# Mutations at the interface of a nanobody and a Parvibium lacunae protein

Target, a phage head morphogenesis domain-containing protein from Parvibium lacunae (possibly a single domain of it): MINGISQSKAICQPKSMGIGLLDSQSKSIPTFNLFETEPWLLDVAKKAINNFHIPWHCDDALIAETKKEAIRCLAAGVRSKSFLNELVPKVFKTKRDATHGIAKITSCGHEAINLYRLAEIGEKRFVWRYCELLCDFPEHSKLDGKEFSLNKGHKGEFPSSRYGCRCRGSIRMPT

Starting nanobody (VHH): DVQLQASGGGSVQAGGSLRLSCVASQNLGDFAIMGWYRQVPGSQRERVALISDSGIAYAGSVEGRFTISRDNAKNSIYLQMNNLKPEDSAVYYCRAEFFGSYWGQGTQVTVSS

Modelled complex:
């Protein structure tokens, strides 16, 4: 039985865009809106989420509405609330599981923005940061701390670019 | 694999015009955002102009003088640069982004006073 201590101490830090805020955040989290000053960042997140393959066993209409909700939550820096009723019990047994399901979608948008911003500041490579407690892919632990090109990633895969991945790219250490 | 080929740079006197082109090896609709950046030696790369499905953004120093556009049939974006100033002298890079970040090799623009 997995001790709740290890899961309550997830090593994935909240991003400046509030990705950790979707996992266990309080309802009174302040709104942060980078999109008023850098509106193109929302286009980056929208493209990522809209092209994201979500492997749920439900109709395409519910997938599309869920992507719209995820984009809204990402843009406003909030968690989904009443929309979870559309997913429970159809897709998930509990609202907690539905919250985590949406977080996997918003993680895709947040990381697309993060990688865009790394390249914006002149980085050509990133360091893969494995999120042990949140990422569904234990094989990504082998990538932790390794550098990858911002144009190719790891064999075309990037952190959070596959549903269930919660890994992040971080800045290279200067030499 | 995505390739971006930038061209159209050159030397021009102040007040002149140049048009930069960037050809992508694939459909422009595959990218979330595309744009032009410039860099002088010893400085950080500067965002000049961006184009996305939602619109266009310019750096304040070039607004009104530069125009970004795209031609999906030719897989190309362009930067029309009018009323060029010596401070516009830089290597100009095109960029395309969708998770992967892709950069052209740059094209030199030199504006003499």
């Amino acid at each position: 039985m997995i001790n709740g201590i290890s899961q309550s101490k997830a090593i994935c830090q909240p991003k400046s865009m509030g990705i950790g805020l979707l996992d266990s955040q309080s309802k009174s989290i302040p709104t942060f809106n980078l999109f008023e000053t850098e509106p193109w960042l929302l286009d980056v997140a929208k493209k990522a989420i809209n092209n994201f393959h979500i492997p749920w066993h439900c109709d395409d209409a519910l997938i599309a509405e869920t992507k719209k909700e995820a984009i809204r939550c990402l843009a406003a820096g909030v968690r989904s609330k009443s929309f979870l009723n559309e997913l429970v019990p159809k897709v998930f047994k509990t609202k907690r599981d539905a919250t985590h399901g949406i977080a996997k979608i918003t993680s895709c948008g947040h990381e697309a923005i993060n990688l865009y911003r790394l390249a914006e500041i002149g980085e050509k490579r990133f360091v893969w940061r494995y999120c042990e407690l949140l990422c569904d892919f234990p094989e990504h632990s082998k990538l932790d701390g390794k550098e990858f090109s911002l144009n190719k990633g790891h064999k075309g895969e990037f952190p959070s670019s596959r549903y269930g991945c919660r890994c992040r790219g971080s800045i290279r250490m200067p030499t | 694999d995505v390739q971006l080929q930038a061209s159209g740079g050159g030397s021009v006197q102040a007040g002149g015009s140049l048009r930069l082109s960037c050809v992508a090896s694939q459909n422009l609709g595959d990218f979330a955002i595309m744009g032009w950046y410039r860099q002088v030696p010893g400085s950080q790369r500067e965002r000049v102009a961006l184009i996305s499905d939602s619109g266009i953004a310019y750096a304040g120093s070039v607004e009104g003088r530069f125009t970004i556009s795209r031609d999906n049939a030719k897989n190309s974006i362009y930067l029309q640069m009018n009323n060029l100033k010596p401070e516009d002298s830089a290597v100009y890079y095109c960029r395309a982004e969708f998770f992967g970040s892709y950069w052209g090799q740059g094209t030199q623009v030199t504006v003499s006073s």

The site is largely helical, taking in target W40, D43, K47, A48, A112, Y116 and E120, and is bordered by loops bearing L150, N151 and F158. All three CDRs reach it, as do the binder's framework residues Y37 and R47. Numbering runs sequentially along each chain.

All structures and outcomes here are computed predictions, not measurements. Each variant is compared with the baseline, the best design up to that point.

## I33V

Binder I33, in CDR1, rests against target W40 and Y116. One would expect the I33V variant to bind far more weakly than the baseline. It yields no reliable pose, so its contacts are unknown. Valine is one carbon shorter and may leave a gap between the aromatic rings.

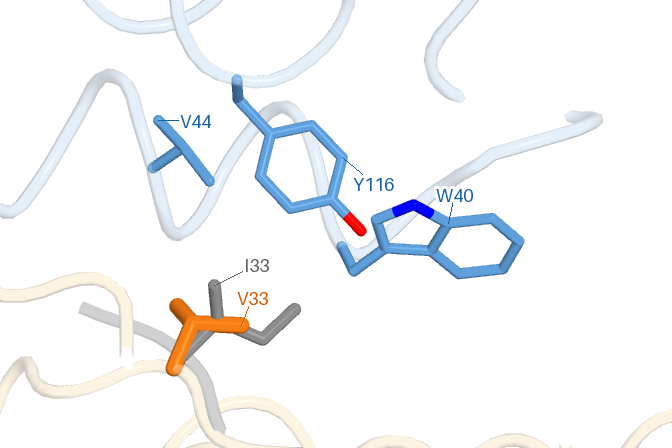
I33V overlaid on the earlier pose near target W40, V44 and Y116, with the old side chain gray, the new one orange and target residues blue. Here and below, any dashes link polar atoms that lie close in one sampled model; the text goes by what most predictions agree on, which may be fewer bonds.

## G29N+D30G+G100A

In CDR1, the G29 backbone hydrogen-bonds to target K47, which D30 only grazes. In CDR3, G100 lightly brushes target L150, N151 and F158. The variant's predicted affinity rises above the baseline, and all three mutations are carried forward. N29 keeps the backbone bond, G30 makes no lasting contact, and A100 settles against N151 and F158. Binder D53 also gains a salt bridge to K47. The added methyl and the ion pair could both help, but no single mutation can be credited.

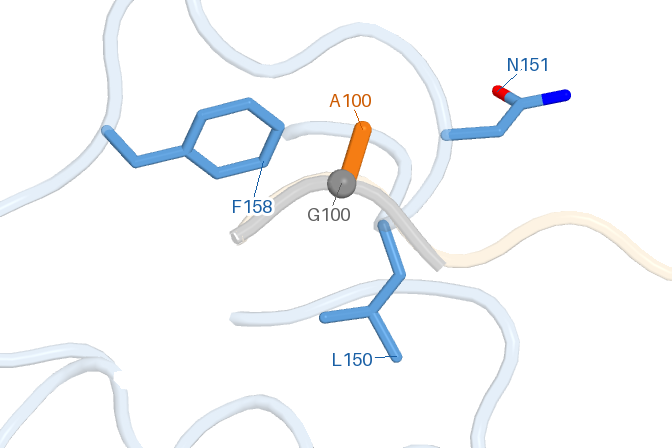
G100A beside target L150, N151 and F158.

## S54G

Binder S54, in CDR2, hydrogen-bonds to target D43. As far as predicted binding goes, S54G is highly detrimental. The complex cannot be modelled with confidence. Glycine removes a hydroxyl well suited to a carboxylate and may also loosen the loop.

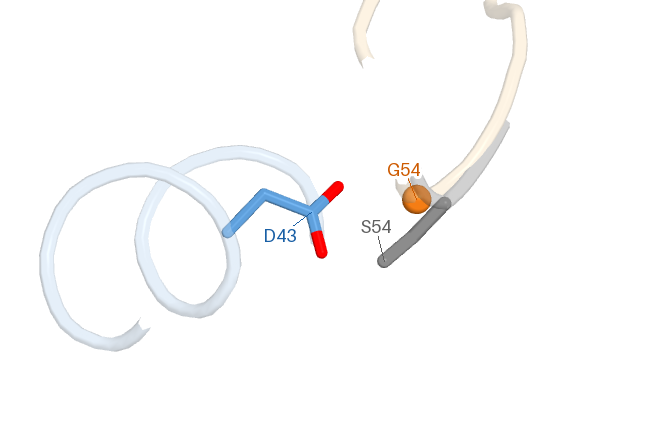
S54G overlaid on the earlier pose near target D43.

## I33V+F99A+A100P

I33 now touches target W40, V44 and Y116. In CDR3, F99 occupies a pocket formed by target A48, C108, A112, L115, F158 and S161, and A100 lies against N151 and F158. One would expect this variant to bind more weakly than the baseline.

V33 retains only W40 and A99 loses the pocket, although P100 adds L150. Binder F98 leaves target K47 and A48, and the D53 salt bridge breaks. Lost hydrophobic packing is a plausible cause. The contacts do not explain why this combination fares less badly than I33V did alone.

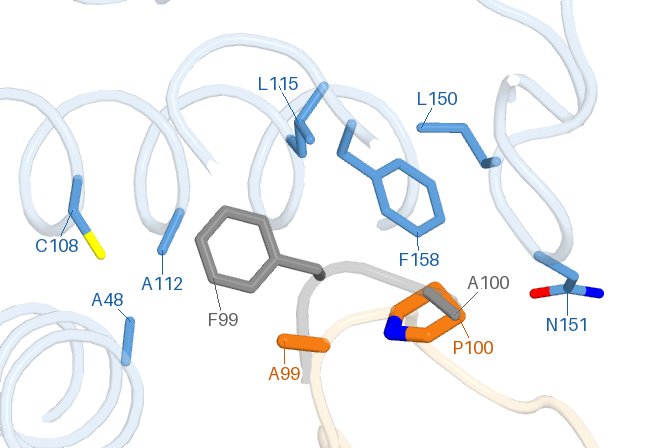
F99A and A100P among target A48, C108, A112, L115, L150, N151 and F158.

## S52N

S52, in CDR2, sits against target D43 and hydrogen-bonds to it. The S52N variant's predicted affinity sinks far below the baseline. N52 still bonds to D43 and now touches W40, but binder R47 loses its contact with W40 and D53 its salt bridge to K47. The larger amide probably disturbs its neighbours in a space that suits serine.

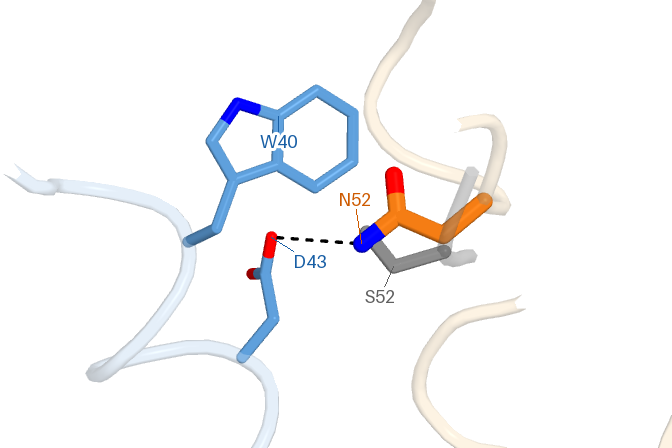
S52N beside target W40 and D43.

## F99Y

The F99 ring sits in the mostly nonpolar pocket around target A112, L115 and F158. For predicted binding, F99Y is detrimental. Y99 gains a hydrogen bond to the C108 backbone but no longer packs against C108 or L115, and binder R95 loses its salt bridge to target E120. Accommodating the hydroxyl may shift CDR3 at a cost the new bond does not repay.

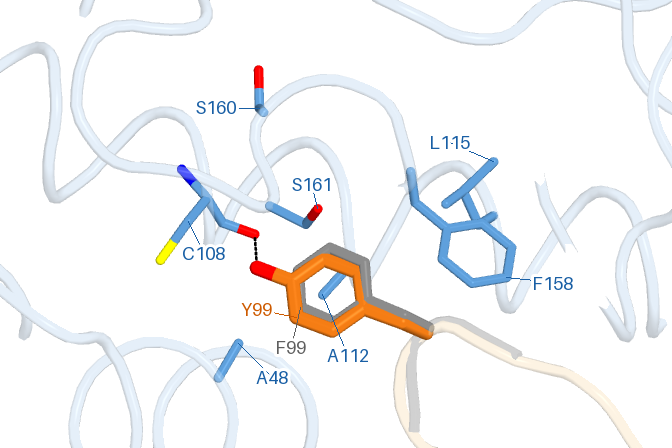
F99Y among target A48, C108, A112, L115, F158, S160 and S161.

## F31G+G55H+S101D

F31 in CDR1 skims target K47, G55 in CDR2 has no consistent contact, and S101 in CDR3 forms a backbone-to-backbone hydrogen bond with target L150. One would expect the variant to bind much more weakly than the baseline. No trustworthy pose emerges. Losing F31 might destabilize CDR1, and D101 could bring negative charge near target E120, but the effects cannot be separated.

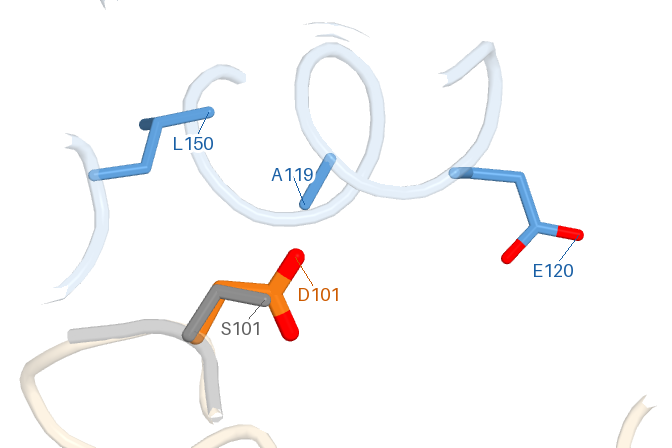
S101D overlaid on the earlier pose near target A119, E120 and L150.

## S54N

The hydroxyl of binder S54 bonds to target D43. The S54N variant's affinity probably falls far below the baseline. Its placement on the target is uncertain. Asparagine can also donate hydrogen bonds, so this result and S54G together suggest that the position needs both the donor and the compact shape of serine.

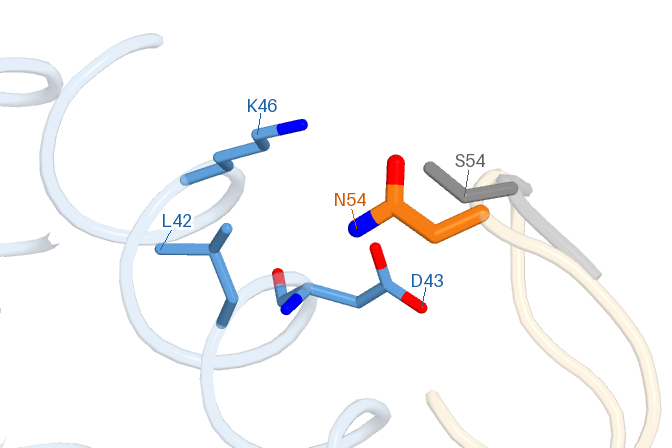
S54N overlaid on the earlier pose near target L42, D43 and K46.

## A57K+E97Q+F99I

A57, in CDR2, touches target W40. In CDR3, E97 lies against target Y116 and hydrogen-bonds to its backbone, while F99 fills its pocket. Together these mutations are predicted to be strongly detrimental to binding. K57 and Q97 keep their packing partners, but the bond to Y116 and the D53 salt bridge disappear. I99 reaches only A112 and F158. An underfilled pocket is a likely contributor, though this variant does not isolate it.

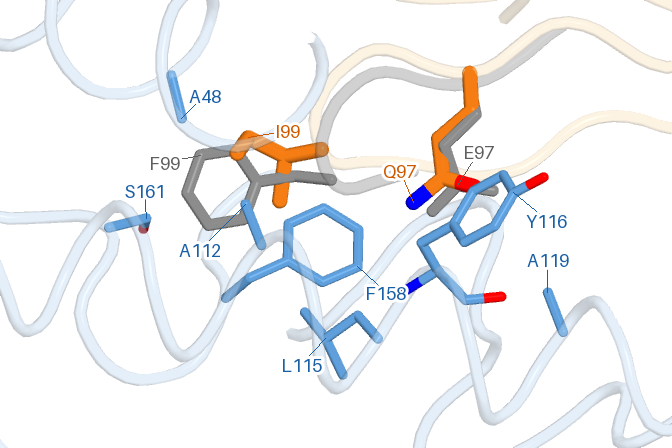
F99I and E97Q among target A48, A112, L115, Y116, A119, F158 and S161.

## G55V

G55, in CDR2, has no persistent contact with the target. One would expect the G55V variant to bind more tightly than the baseline, and it becomes the new baseline. V55 packs against target P39 and W40. Binder A32 gains contact with target V44, and the backbones of D53 and S54 bond to D43. Covering the nonpolar rings and seating CDR2 on D43 appear to outweigh the loss of the D53 salt bridge to K47.

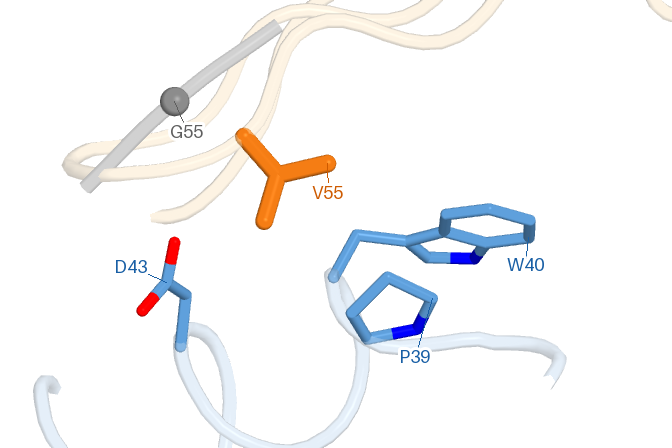
G55V beside target P39, W40 and D43.

## L50F+E97P+F99G

L50, in CDR2, rests on target W40, E97 packs against and bonds to target Y116, and F99 holds the pocket. The variant's predicted affinity drops far below the baseline. It has no dependable pose. Phenylalanine could crowd W40, proline could distort CDR3 and glycine could leave the pocket empty, and any of these might account for the loss.

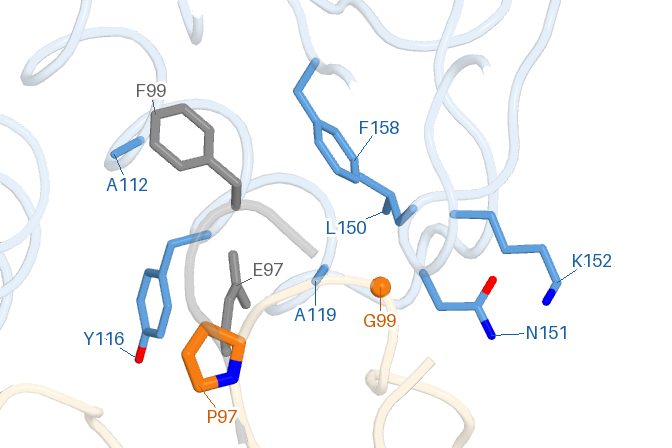
F99G and E97P overlaid on the earlier pose near target A112, Y116, A119, L150, N151, K152 and F158.

## S101A

Binder S101 pairs its backbone with that of target L150. As far as modelled binding goes, S101A is detrimental. A101 preserves that hydrogen bond, yet binder R95 loses its salt bridge to target E120. The serine hydroxyl may help organize CDR3, although the contacts do not show how.

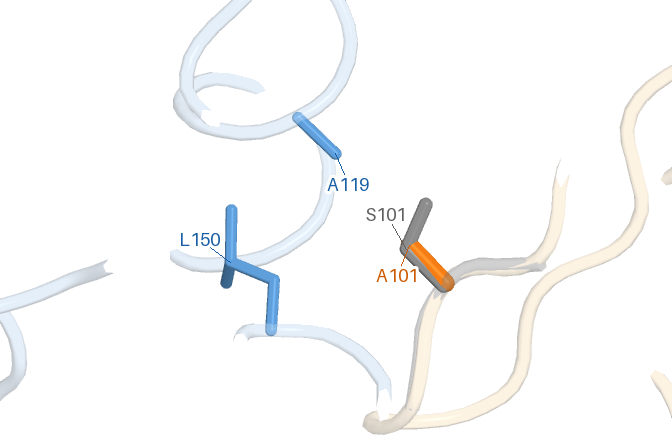
S101A beside target A119 and L150.

## M34V

M34, in CDR1, makes no regular contact with the target. One would expect the M34V variant to bind more tightly than the baseline, and the mutation is retained. V34 also stays off the target, but binder S52 now packs against W40 and D53 recovers its salt bridge to K47. This position usually faces the nanobody core, so the effect is probably indirect, through the seating of nearby loops.

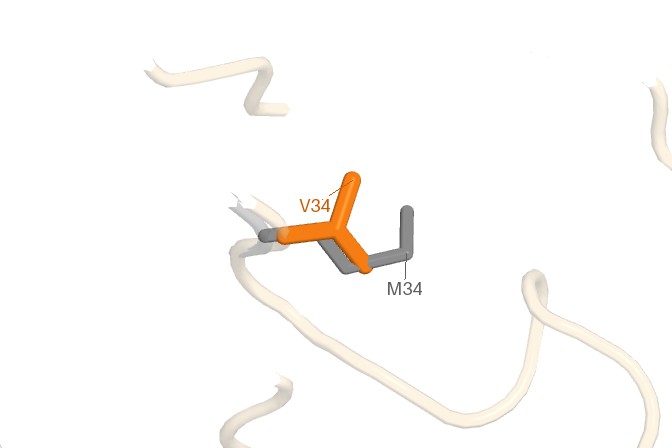
M34V, with no target residue close enough to be drawn.

## S101R

S101 contributes its backbone hydrogen bond to target L150. The S101R variant's affinity probably sinks well below the baseline, by a large margin. R101 gives up that bond, instead forming a salt bridge to target E120 and hydrogen bonds with A119 and N151. Meanwhile binder Y37 stops packing against E120, R95 loses its bond to the Y116 backbone, and F99 leaves C108. The long side chain seems to gain its contacts by displacing established ones.

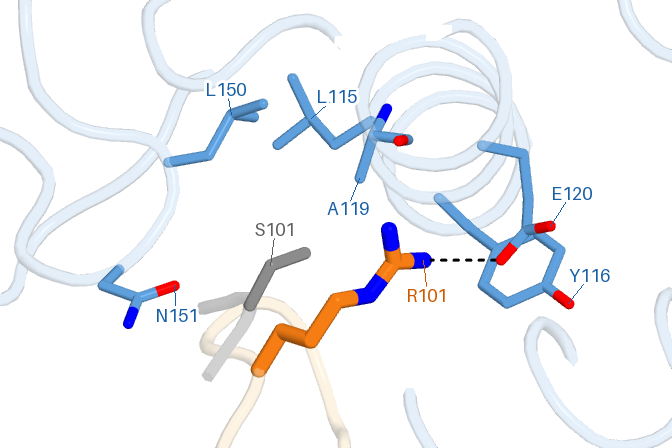
S101R among target L115, Y116, A119, E120, L150 and N151.

## S54R

S54 now bonds to target D43 through both its backbone and its side chain. For predicted binding, S54R is severely detrimental. No convincing pose is found. Arginine complements the charge of D43, but it probably cannot reproduce the short-range geometry of serine, and it may approach target K46.

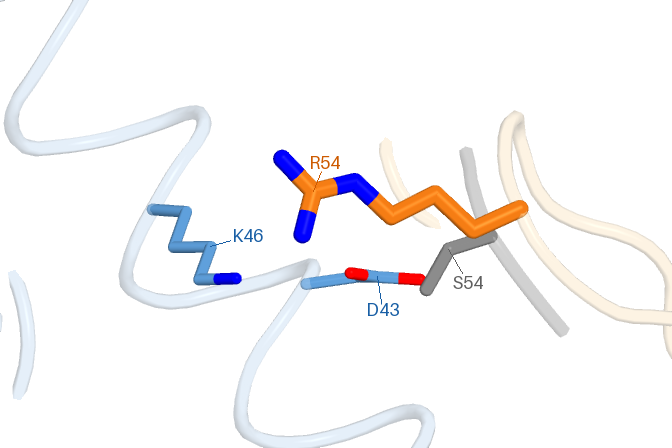
S54R overlaid on the earlier pose near target D43 and K46.

## E97Q

In the current baseline, binder E97 simply packs against target Y116. One would expect the E97Q variant to bind about as tightly as the baseline, which stays unchanged. Q97 keeps that packing and bonds to the target L115 backbone, while binder R95 and S101 add contacts without a clear net gain. The charge at 97 thus appears dispensable. This points to A57K or F99I as the likelier source of the loss in A57K+E97Q+F99I, although that variant had an earlier baseline.

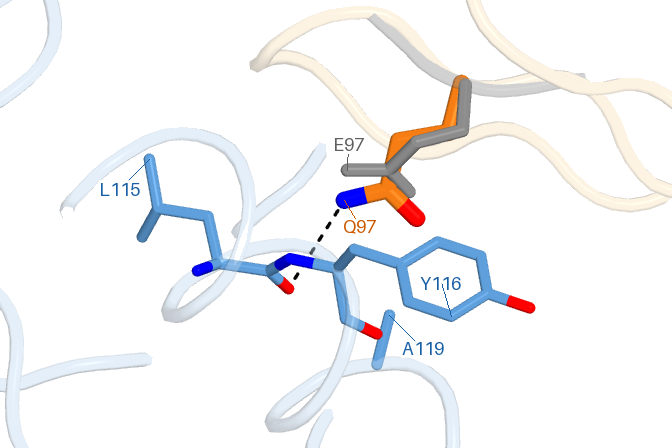
E97Q beside target L115, Y116 and A119.

## S101P

The S101 backbone is hydrogen-bonded to target L150. The S101P variant's computed affinity falls far below the baseline. P101 packs against target A119 and L150 and makes a backbone bond to N151, but the L150 bond is gone. Binder F99 also loses C108, and Y102 loses N151. Proline has no backbone NH to donate and restricts the chain, which probably upsets this stretch of CDR3.

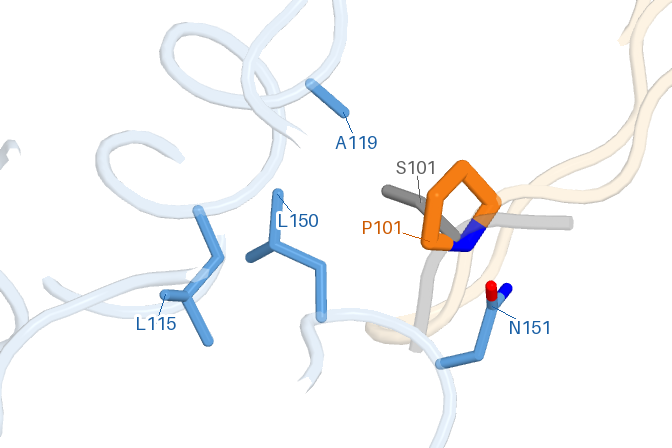
S101P among target L115, A119, L150 and N151.

## F98G

F98, in CDR3, lies against target K47 and A48. As far as predicted binding goes, F98G is detrimental. G98 has no stable contact, and neighbouring F99 trades target A48 for E111. The ring at 98 likely both covers the helix surface and helps position F99.

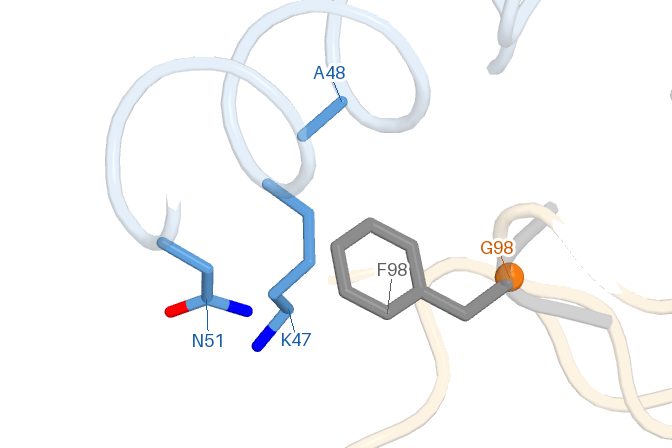
F98G beside target K47, A48 and N51.

## Final design

The best design carries G29N+D30G+M34V+G55V+G100A: DVQLQASGGGSVQAGGSLRLSCVASQNLNGFAIVGWYRQVPGSQRERVALISDSVIAYAGSVEGRFTISRDNAKNSIYLQMNNLKPEDSAVYYCRAEFFASYWGQGTQVTVSS

It is predicted to bind far more tightly than the starting nanobody, and its interface is modelled with confidence.

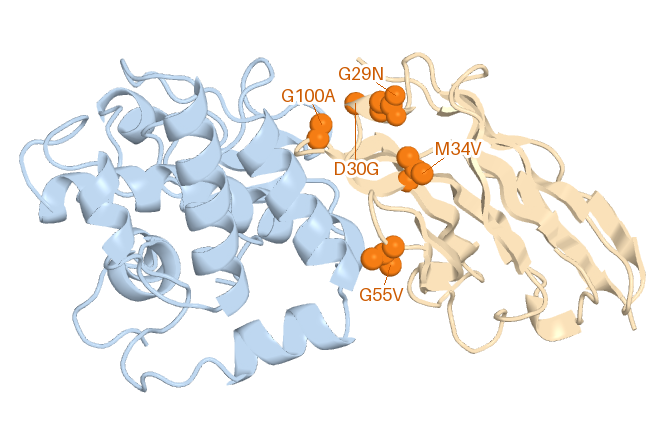
The whole final complex, with the target pale blue, the binder pale orange and side chains that differ from the start as orange spheres.

## What the target wants from a binder

The predictions favor nonpolar cover for target W40 and its neighbours, supplied by binder I33, L50, A57 and valine at 55. They also favor phenylalanine at 99 in the pocket around target A112, L115 and F158, with F98 alongside. Valine at 34 appears to help indirectly, while N29, G30 and A100 are supported only as a group.

On the polar side, target D43 is best served by the compact serines at binder 52 and 54. Binder Y37, R47 and R95 engage target E120, though they were not mutated. Serine is preferred at 101, where the backbone pairs with target L150, and position 97 accepts glutamate or glutamine.

The predictions disfavor shortening I33, removing the ring at 98, replacing F99 even with tyrosine, and substituting the serines at 52, 54 or 101. A new hydrogen bond or salt bridge is a poor trade here when it displaces the contacts around it.